The starting design is a nanobody modelled against a DUF600 domain-containing protein from an unclassified Massilia.

Target: MNQTMSEEFYQKIGSEALSWVEDYGGKMLVYAELDDGFIAASMVYESKTPGEATFKFCPSELQDVITSFWENWNKTAGNKTWKVLIYLINSDDFSIDLIYPDQIDPNETATDRRTRIFKSHFPSSRIDYSDPELDDDN

Starting nanobody: QVQLAESGGGLVQPGGSLRLSCSASGGTNGILSMGWYRQAPGKQRELVASIRVLIAEGTNYADSVKGRFTISRDNVEKRVYLEMNNLKPEDTAVYYCNAKILRLEYWGQGTQVTVSS

Computed backbone of the complex, before any changes:
């Protein structure tokens, strides 16, 4: 068995992320950092306008799918716990990079790491950070 | 889960026209492309036409239908159309609507098109 469960999660993450974008140009990166009882997930996607990209925090629905993947991964014998998920969608396909704790620079903040990774994948785009806040329930 | 429903098939004489319609329902916001495939008895299913939905527009046609068939979409509803003109007996097949989200494909039940004198 070639990790059919992991492929199912990869498809779910991408499909959920795509359901939350508007004016989408065909490239998206989801960045998620996880620990016990913690997830911080954000995404950047290109607009249909060349050179324009949008930042947003991942909706709770997407964070739940990613958390489920992380929990299921940790329950699988032989799997080492990863800390950062980098999920890239380009046109009609995706790629995954899992970053483990020993690959993380302890002197880099999570925010700086996320920003660096977004910039490296979107080097020619202006990223619009204008919608950063999660809604409260007032 | 995406559900696809085709309509517009039927019996038509050579040289005639038909318009197929396909609607998508369910989790449709992530659909990247939609299209039409056909399968004649004893043959493999083949692409007829496809159209990009979520990303930059683009269409693709099988060589055998170029100039005769036109795919289009309704951006408000996840619906695609296939206008089939100058139909020929070799166009006789079951026509299937298809939708793609990343590596997954969804298929309709198919609609029969029969071109016969």
């Amino acid at each position: 068995m070639n990790q059919t469960m992991s492929e199912e999660f990869y498809q779910k993450i991408g499909s959920e992320a795509l359901s939350w974008v508007e004016d989408y140009g065909g490239k998206m990166l989801v960045y998620a950092e996880l620990d016990d009882g913690f997830i911080a997930a954000s995404m950047v996607y290109e607009s249909k306008t060349p050179g324009e990209a949008t930042f947003k925090f991942c909706p709770s629905e997407l964070q739940d799918v990613i958390t489920s993947f992380w929990e299921n991964w940790n329950k699988t014998a032989g799997n080492k716990t990863w800390k950062v998920l980098i999920y890239l969608i380009n046109s009609d396909d995706f790629s995954i990079d899992l970053i483990y704790p020993d690959q993380i620079d302890p002197n880099e903040t999570a925010t700086d790491r996320r920003t660096r990774i977004f910039k490296s994948h979107f080097p020619s785009s202006r990223i619009d950070y204008s919608d950063p806040e999660l809604d409260d329930d007032n | 889960q995406v559900q696809l429903a085709e309509s517009g098939g039927g019996l038509v004489q050579p040289g005639g026209s038909l318009r197929l319609s396909c609607s998508a329902s369910g989790g449709t916001n992530g659909i990247l492309s939609m299209g039409w495939y056909r399968q004649a008895p004893g043959k493999q299913r083949e692409l007829v036409a496809s159209i990009r939905v979520l990303i930059a527009e683009g269409t693709n046609y099988a060589d055998s239908v170029k100039g005769r068939f036109t795919i289009s979409r309704d951006n408000v509803e996840k619906r695609v159309y296939l206008e089939m003109n100058n139909l020929k007996p070799e166009d006789t097949a079951v026509y299937y609507c298809n939708a793609k989200i990343l590596r997954l494909e969804y298929w309709g039940q198919g609609t029969q098109v029969t071109v016969s004198s």

Nothing here has been measured: every structure and every outcome is a computed prediction. Residues are numbered sequentially along each chain, without an antibody numbering scheme.

The nanobody sits against a target helix and the loops and strands beside it. From CDR1, Asn29 rests on the target's Ser19 and Leu32 on its Leu18. From CDR2, Arg52 forms a salt bridge with Asp92, while Leu54 and Ile55 lie against the loop carrying Tyr24. CDR3, from Ile101 to Leu104, spans the helix around Gln11 and the strand holding Asp93 and Phe94.

R103K, in CDR3, is predicted to diminish binding sharply. Arg103 forms salt bridges with the target's Glu7 and Asp93, hydrogen-bonds to the backbone of Phe94 and lies against that strand, while its own backbone bonds to Gln11. With lysine, no reliable pose emerges. The positive charge is retained, so the site probably also depends on arginine's reach and its flat, hydrogen-bonding guanidinium group.

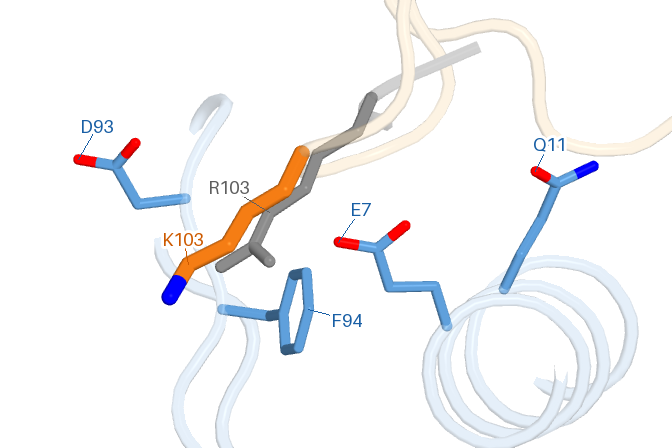
R103K beside target Glu7, Gln11, Asp93 and Phe94, with the old side chain gray, the new one orange and target residues blue. In every panel, a dashed line is a polar contact in that particular model; a bond that most other predictions lack is treated as absent in the text.

L54K, in CDR2, ranks higher than the starting design. Leu54 offers only nonpolar contact with the target's Leu18 and Tyr24. Lys54 keeps both, adds contact with Val21 and hydrogen-bonds to the backbones of Leu18 and Val21, while its own backbone bonds to the target's Lys48. Lysine seems to suit the end of this helix because its hydrocarbon stem can pack as its amine reaches backbone carbonyls. This variant becomes the reference.

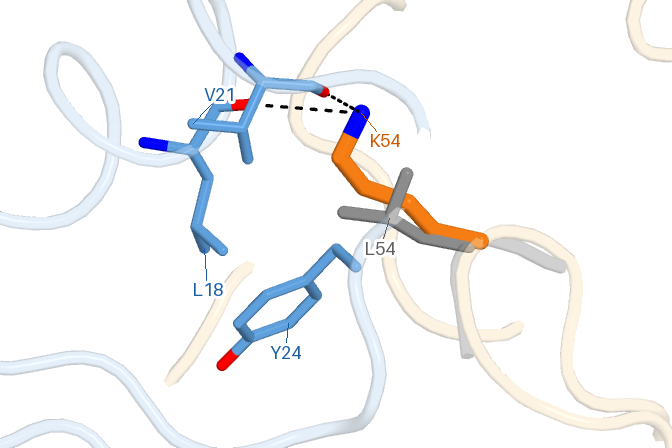
L54K with target Leu18, Val21 and Tyr24.

With R103G, predicted affinity decreases steeply from the new reference, and the complex cannot be placed with confidence. Glycine removes the side chain that links Glu7, Asp93 and Phe94. It could in principle still make the backbone bond to Gln11, but that appears insufficient, and added loop flexibility may also hurt.

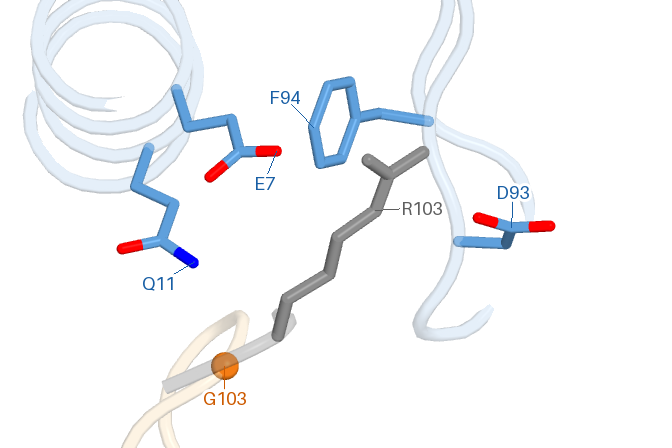
R103G with target Glu7, Gln11, Asp93 and Phe94.

K54E is computed to be strongly unfavorable. No dependable pose replaces the one in which Lys54 bonds to the backbones of Leu18 and Val21. A carboxylate cannot donate hydrogen bonds to carbonyl oxygens and is likely repelled by them. Since neutral leucine is tolerated here, the negative charge probably costs more than the lost bonds alone.

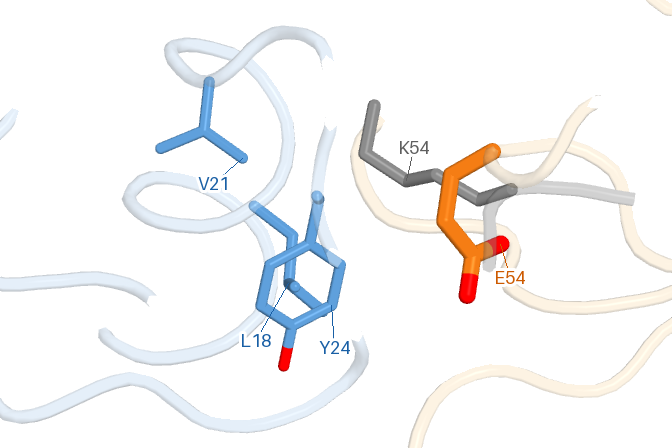
K54E with target Leu18, Val21 and Tyr24.

The R103Y variant ranks far lower than the reference, and its placement is uncertain. Tyrosine is large, flat and able to donate a hydrogen bond, but it cannot replace the salt bridges to Glu7 and Asp93. Bulk without charge seems a poor match for this acidic patch.

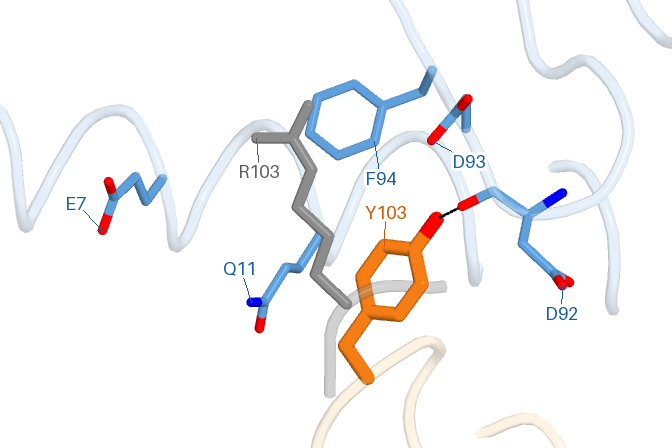
R103Y with target Glu7, Gln11, Asp92, Asp93 and Phe94.

R103S is predicted to bind much more weakly, again without a trustworthy pose. Serine is polar but neutral, and presumably too short to reach arginine's partners. Together, the swaps at this position suggest that charge, length and hydrogen-bonding geometry are needed in combination, and Arg103 stays.

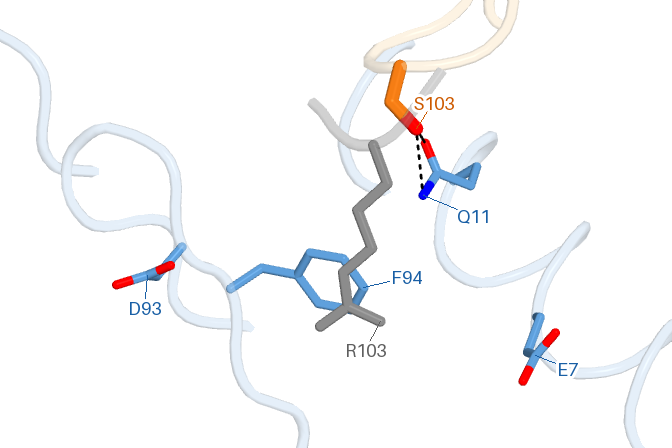
R103S with target Glu7, Gln11, Asp93 and Phe94.

L104V, in CDR3, is predicted to boost binding. Leucine and valine both rest on the target's Gln11, so the contacts do not explain the gain. The shorter, beta-branched side chain might steady the loop, though that is conjecture. Val104 joins Lys54 in the reference.

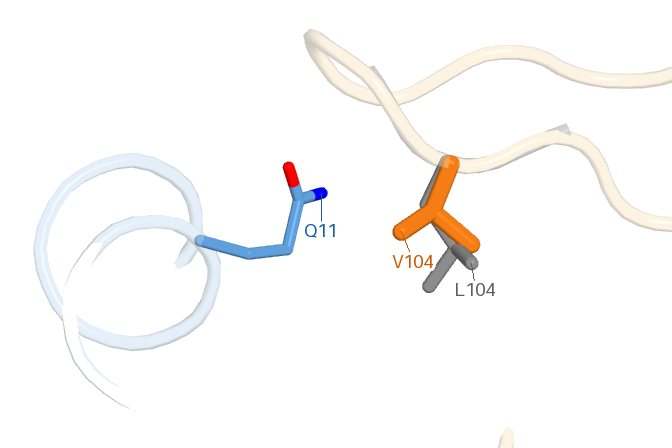
L104V with target Gln11.

For L102S, predicted affinity decreases greatly. Leu102 of CDR3 fits between the target's helix and strand, touching Gly14, Leu18, Asp93 and Phe94. The serine variant has no convincing pose. Gly14 leaves room on the helix surface for a nonpolar side chain, and a small hydroxyl-bearing one would probably leave that space unfilled.

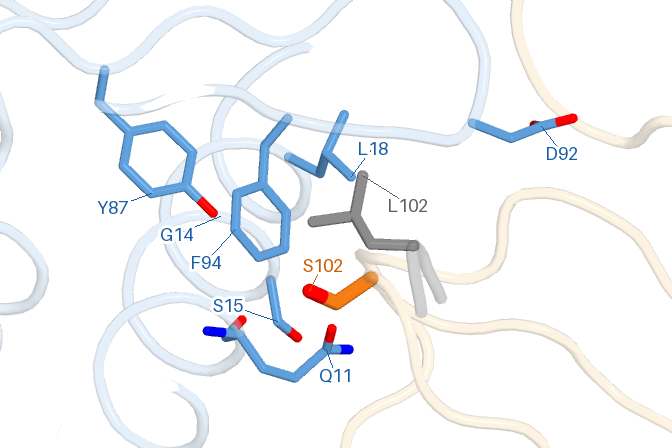
L102S laid onto the earlier design's pose, with target Gln11, Gly14, Ser15, Leu18, Tyr87, Asp92 and Phe94.

G30A, in CDR1, is computed to be favorable. Gly30 only grazes the target's Ser15, Leu18 and Ser19, whereas the methyl group of Ala30 settles against them. Elsewhere, the binder's Asn29 gains hydrogen bonds to Glu22 and the Ser19 backbone, and its Arg52 gains one to Ser91. Alanine may both fill a small gap and stiffen the loop, seating its neighbors better. The reference now carries Ala30, Lys54 and Val104.

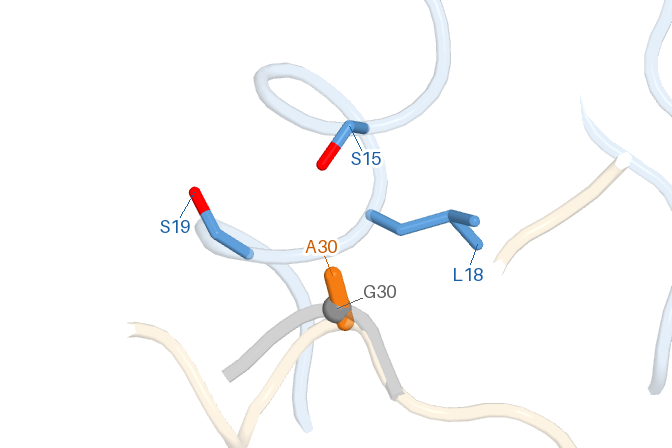
G30A with target Ser15, Leu18 and Ser19.

L102E ranks far below this reference, in which Leu102 touches the target's Ile89 as well as Gly14, Leu18, Asp93 and Phe94. The prediction settles on no clear binding mode. Glutamate is close to leucine in size, but it would put a negative charge in a largely nonpolar recess next to Asp93, which is likely costly.

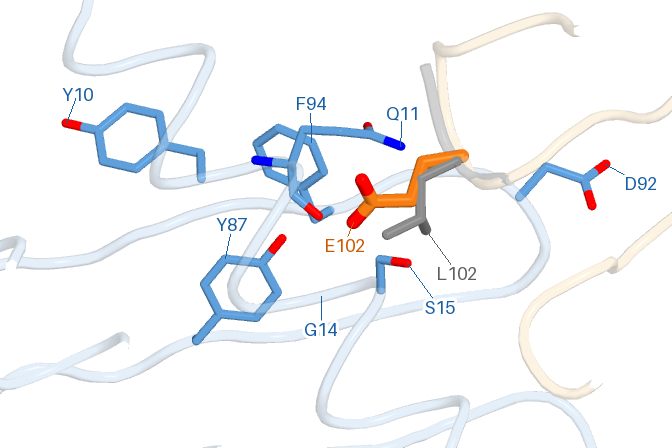
L102E laid onto the earlier design's pose, with target Tyr10, Gln11, Gly14, Ser15, Tyr87, Asp92 and Phe94.

L102P is predicted to diminish binding severely, and it too lacks a reliable pose. Proline is nonpolar, but its ring folds back onto the backbone, shortening its reach and constraining the loop. Taken with serine and glutamate, this suggests that the recess needs a side chain that is both hydrophobic and long enough to fill it.

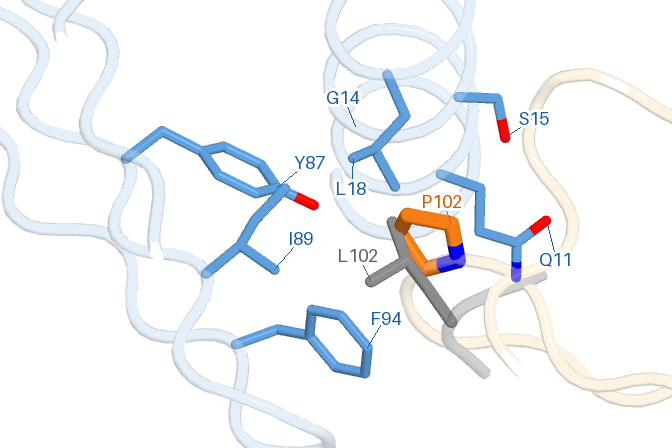
L102P with target Gln11, Gly14, Ser15, Leu18, Tyr87, Ile89 and Phe94.

The I101D variant, in CDR3, is predicted to bind far more weakly. Ile101 lies on the target's Ser15 and bonds to Gln11 through its backbone. Asp101 trades these for a hydrogen bond to Ser15. The binder's Leu102 picks up contact with Asp92, but Arg103 loses its backbone bond to Gln11, Ala30 leaves Leu18 and Ile55 leaves Gly25. The new bond apparently cannot make up for a shift that loosens contacts in all three CDRs.

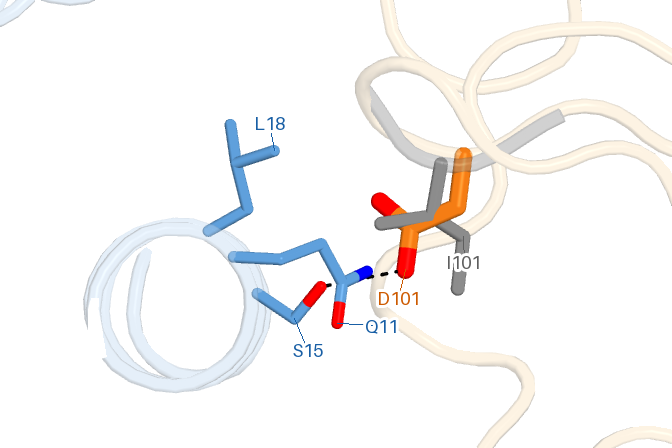
I101D with target Gln11, Ser15 and Leu18.

N29E, in CDR1, is computed to be highly unfavorable. In the reference, Asn29 rests on the target's Ser19 and hydrogen-bonds to Glu22 and to the backbones of Ser19 and Val21. With glutamate, the pose becomes uncertain. The longer side chain lacks asparagine's donor group and would bring a like charge toward Glu22, either of which could break this network.

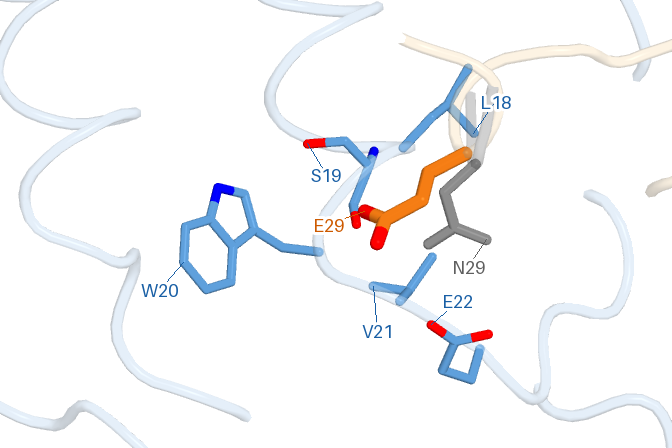
N29E laid onto the earlier design's pose, with target Leu18, Ser19, Trp20, Val21 and Glu22.

With N29G, the design ranks much lower and has no well-defined position on the target. Glycine adds neither charge nor bulk, so repulsion cannot account for this loss. The likelier common thread is the missing amide, which ties CDR1 to the end of the helix, although glycine may also loosen the loop.

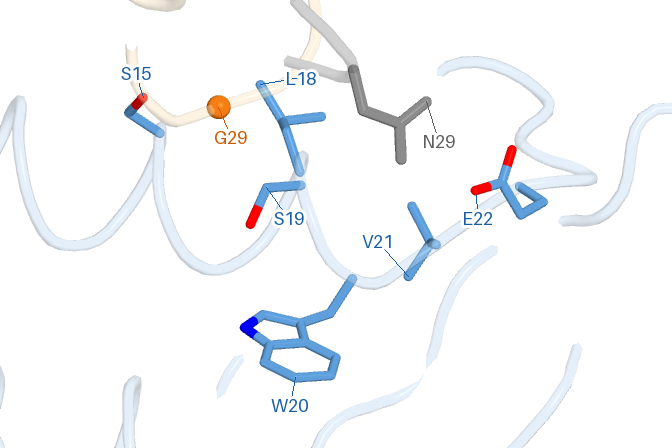
N29G laid onto the earlier design's pose, with target Ser15, Leu18, Ser19, Trp20, Val21 and Glu22.

Predicted affinity decreases markedly with A30H. Where Ala30 meets the target's Ser15, Leu18 and Ser19, His30 keeps only Ser15, and the binder's Arg52 loses its salt bridge to Asp92. The ring is probably too large for a space that suits a methyl group, and so displaces the nanobody.

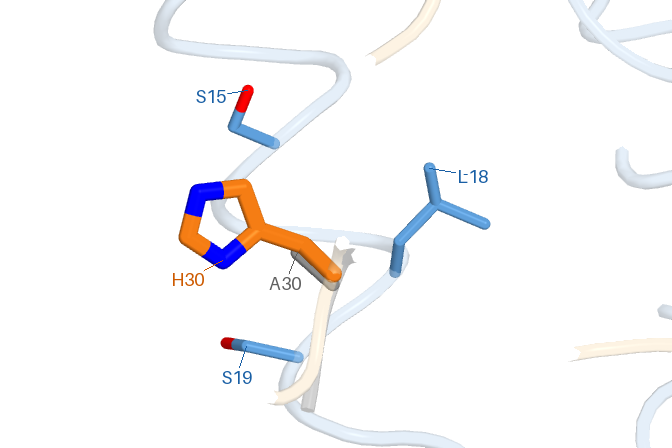
A30H with target Ser15, Leu18 and Ser19.

The best design overall is G30A+L54K+L104V. It ranks far higher than the starting design, and its interface is predicted with confidence.

Final nanobody: QVQLAESGGGLVQPGGSLRLSCSASGGTNAILSMGWYRQAPGKQRELVASIRVKIAEGTNYADSVKGRFTISRDNVEKRVYLEMNNLKPEDTAVYYCNAKILRVEYWGQGTQVTVSS

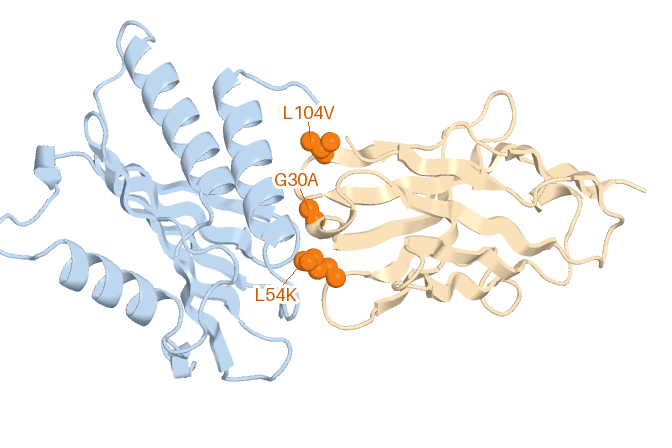
The final complex, with the target pale blue, the binder pale orange and the side chains that differ from the start as orange spheres.

Against this target, the predictions favor a CDR3 anchored between helix and strand. Binder position 102 calls for a leucine-like side chain reaching Gly14, Leu18, Ile89 and Phe94, and position 103 for arginine, paired with Asp93 and the Phe94 backbone. On either side, branched nonpolar residues fare well: isoleucine at 101 and valine at 104. At the end of the target helix, the predictions prefer side-chain hydrogen-bond donors, with asparagine at binder position 29 and lysine at 54, while position 30 does best with alanine's small methyl group. The binder's Leu32, Arg52 and Ile55 complete the modelled interface, though none is varied here. The predictions argue against acidic side chains at 29, 54, 101 and 102, glycine at 29, serine or proline at 102, a bulky ring at 30, and replacing Arg103, even with lysine.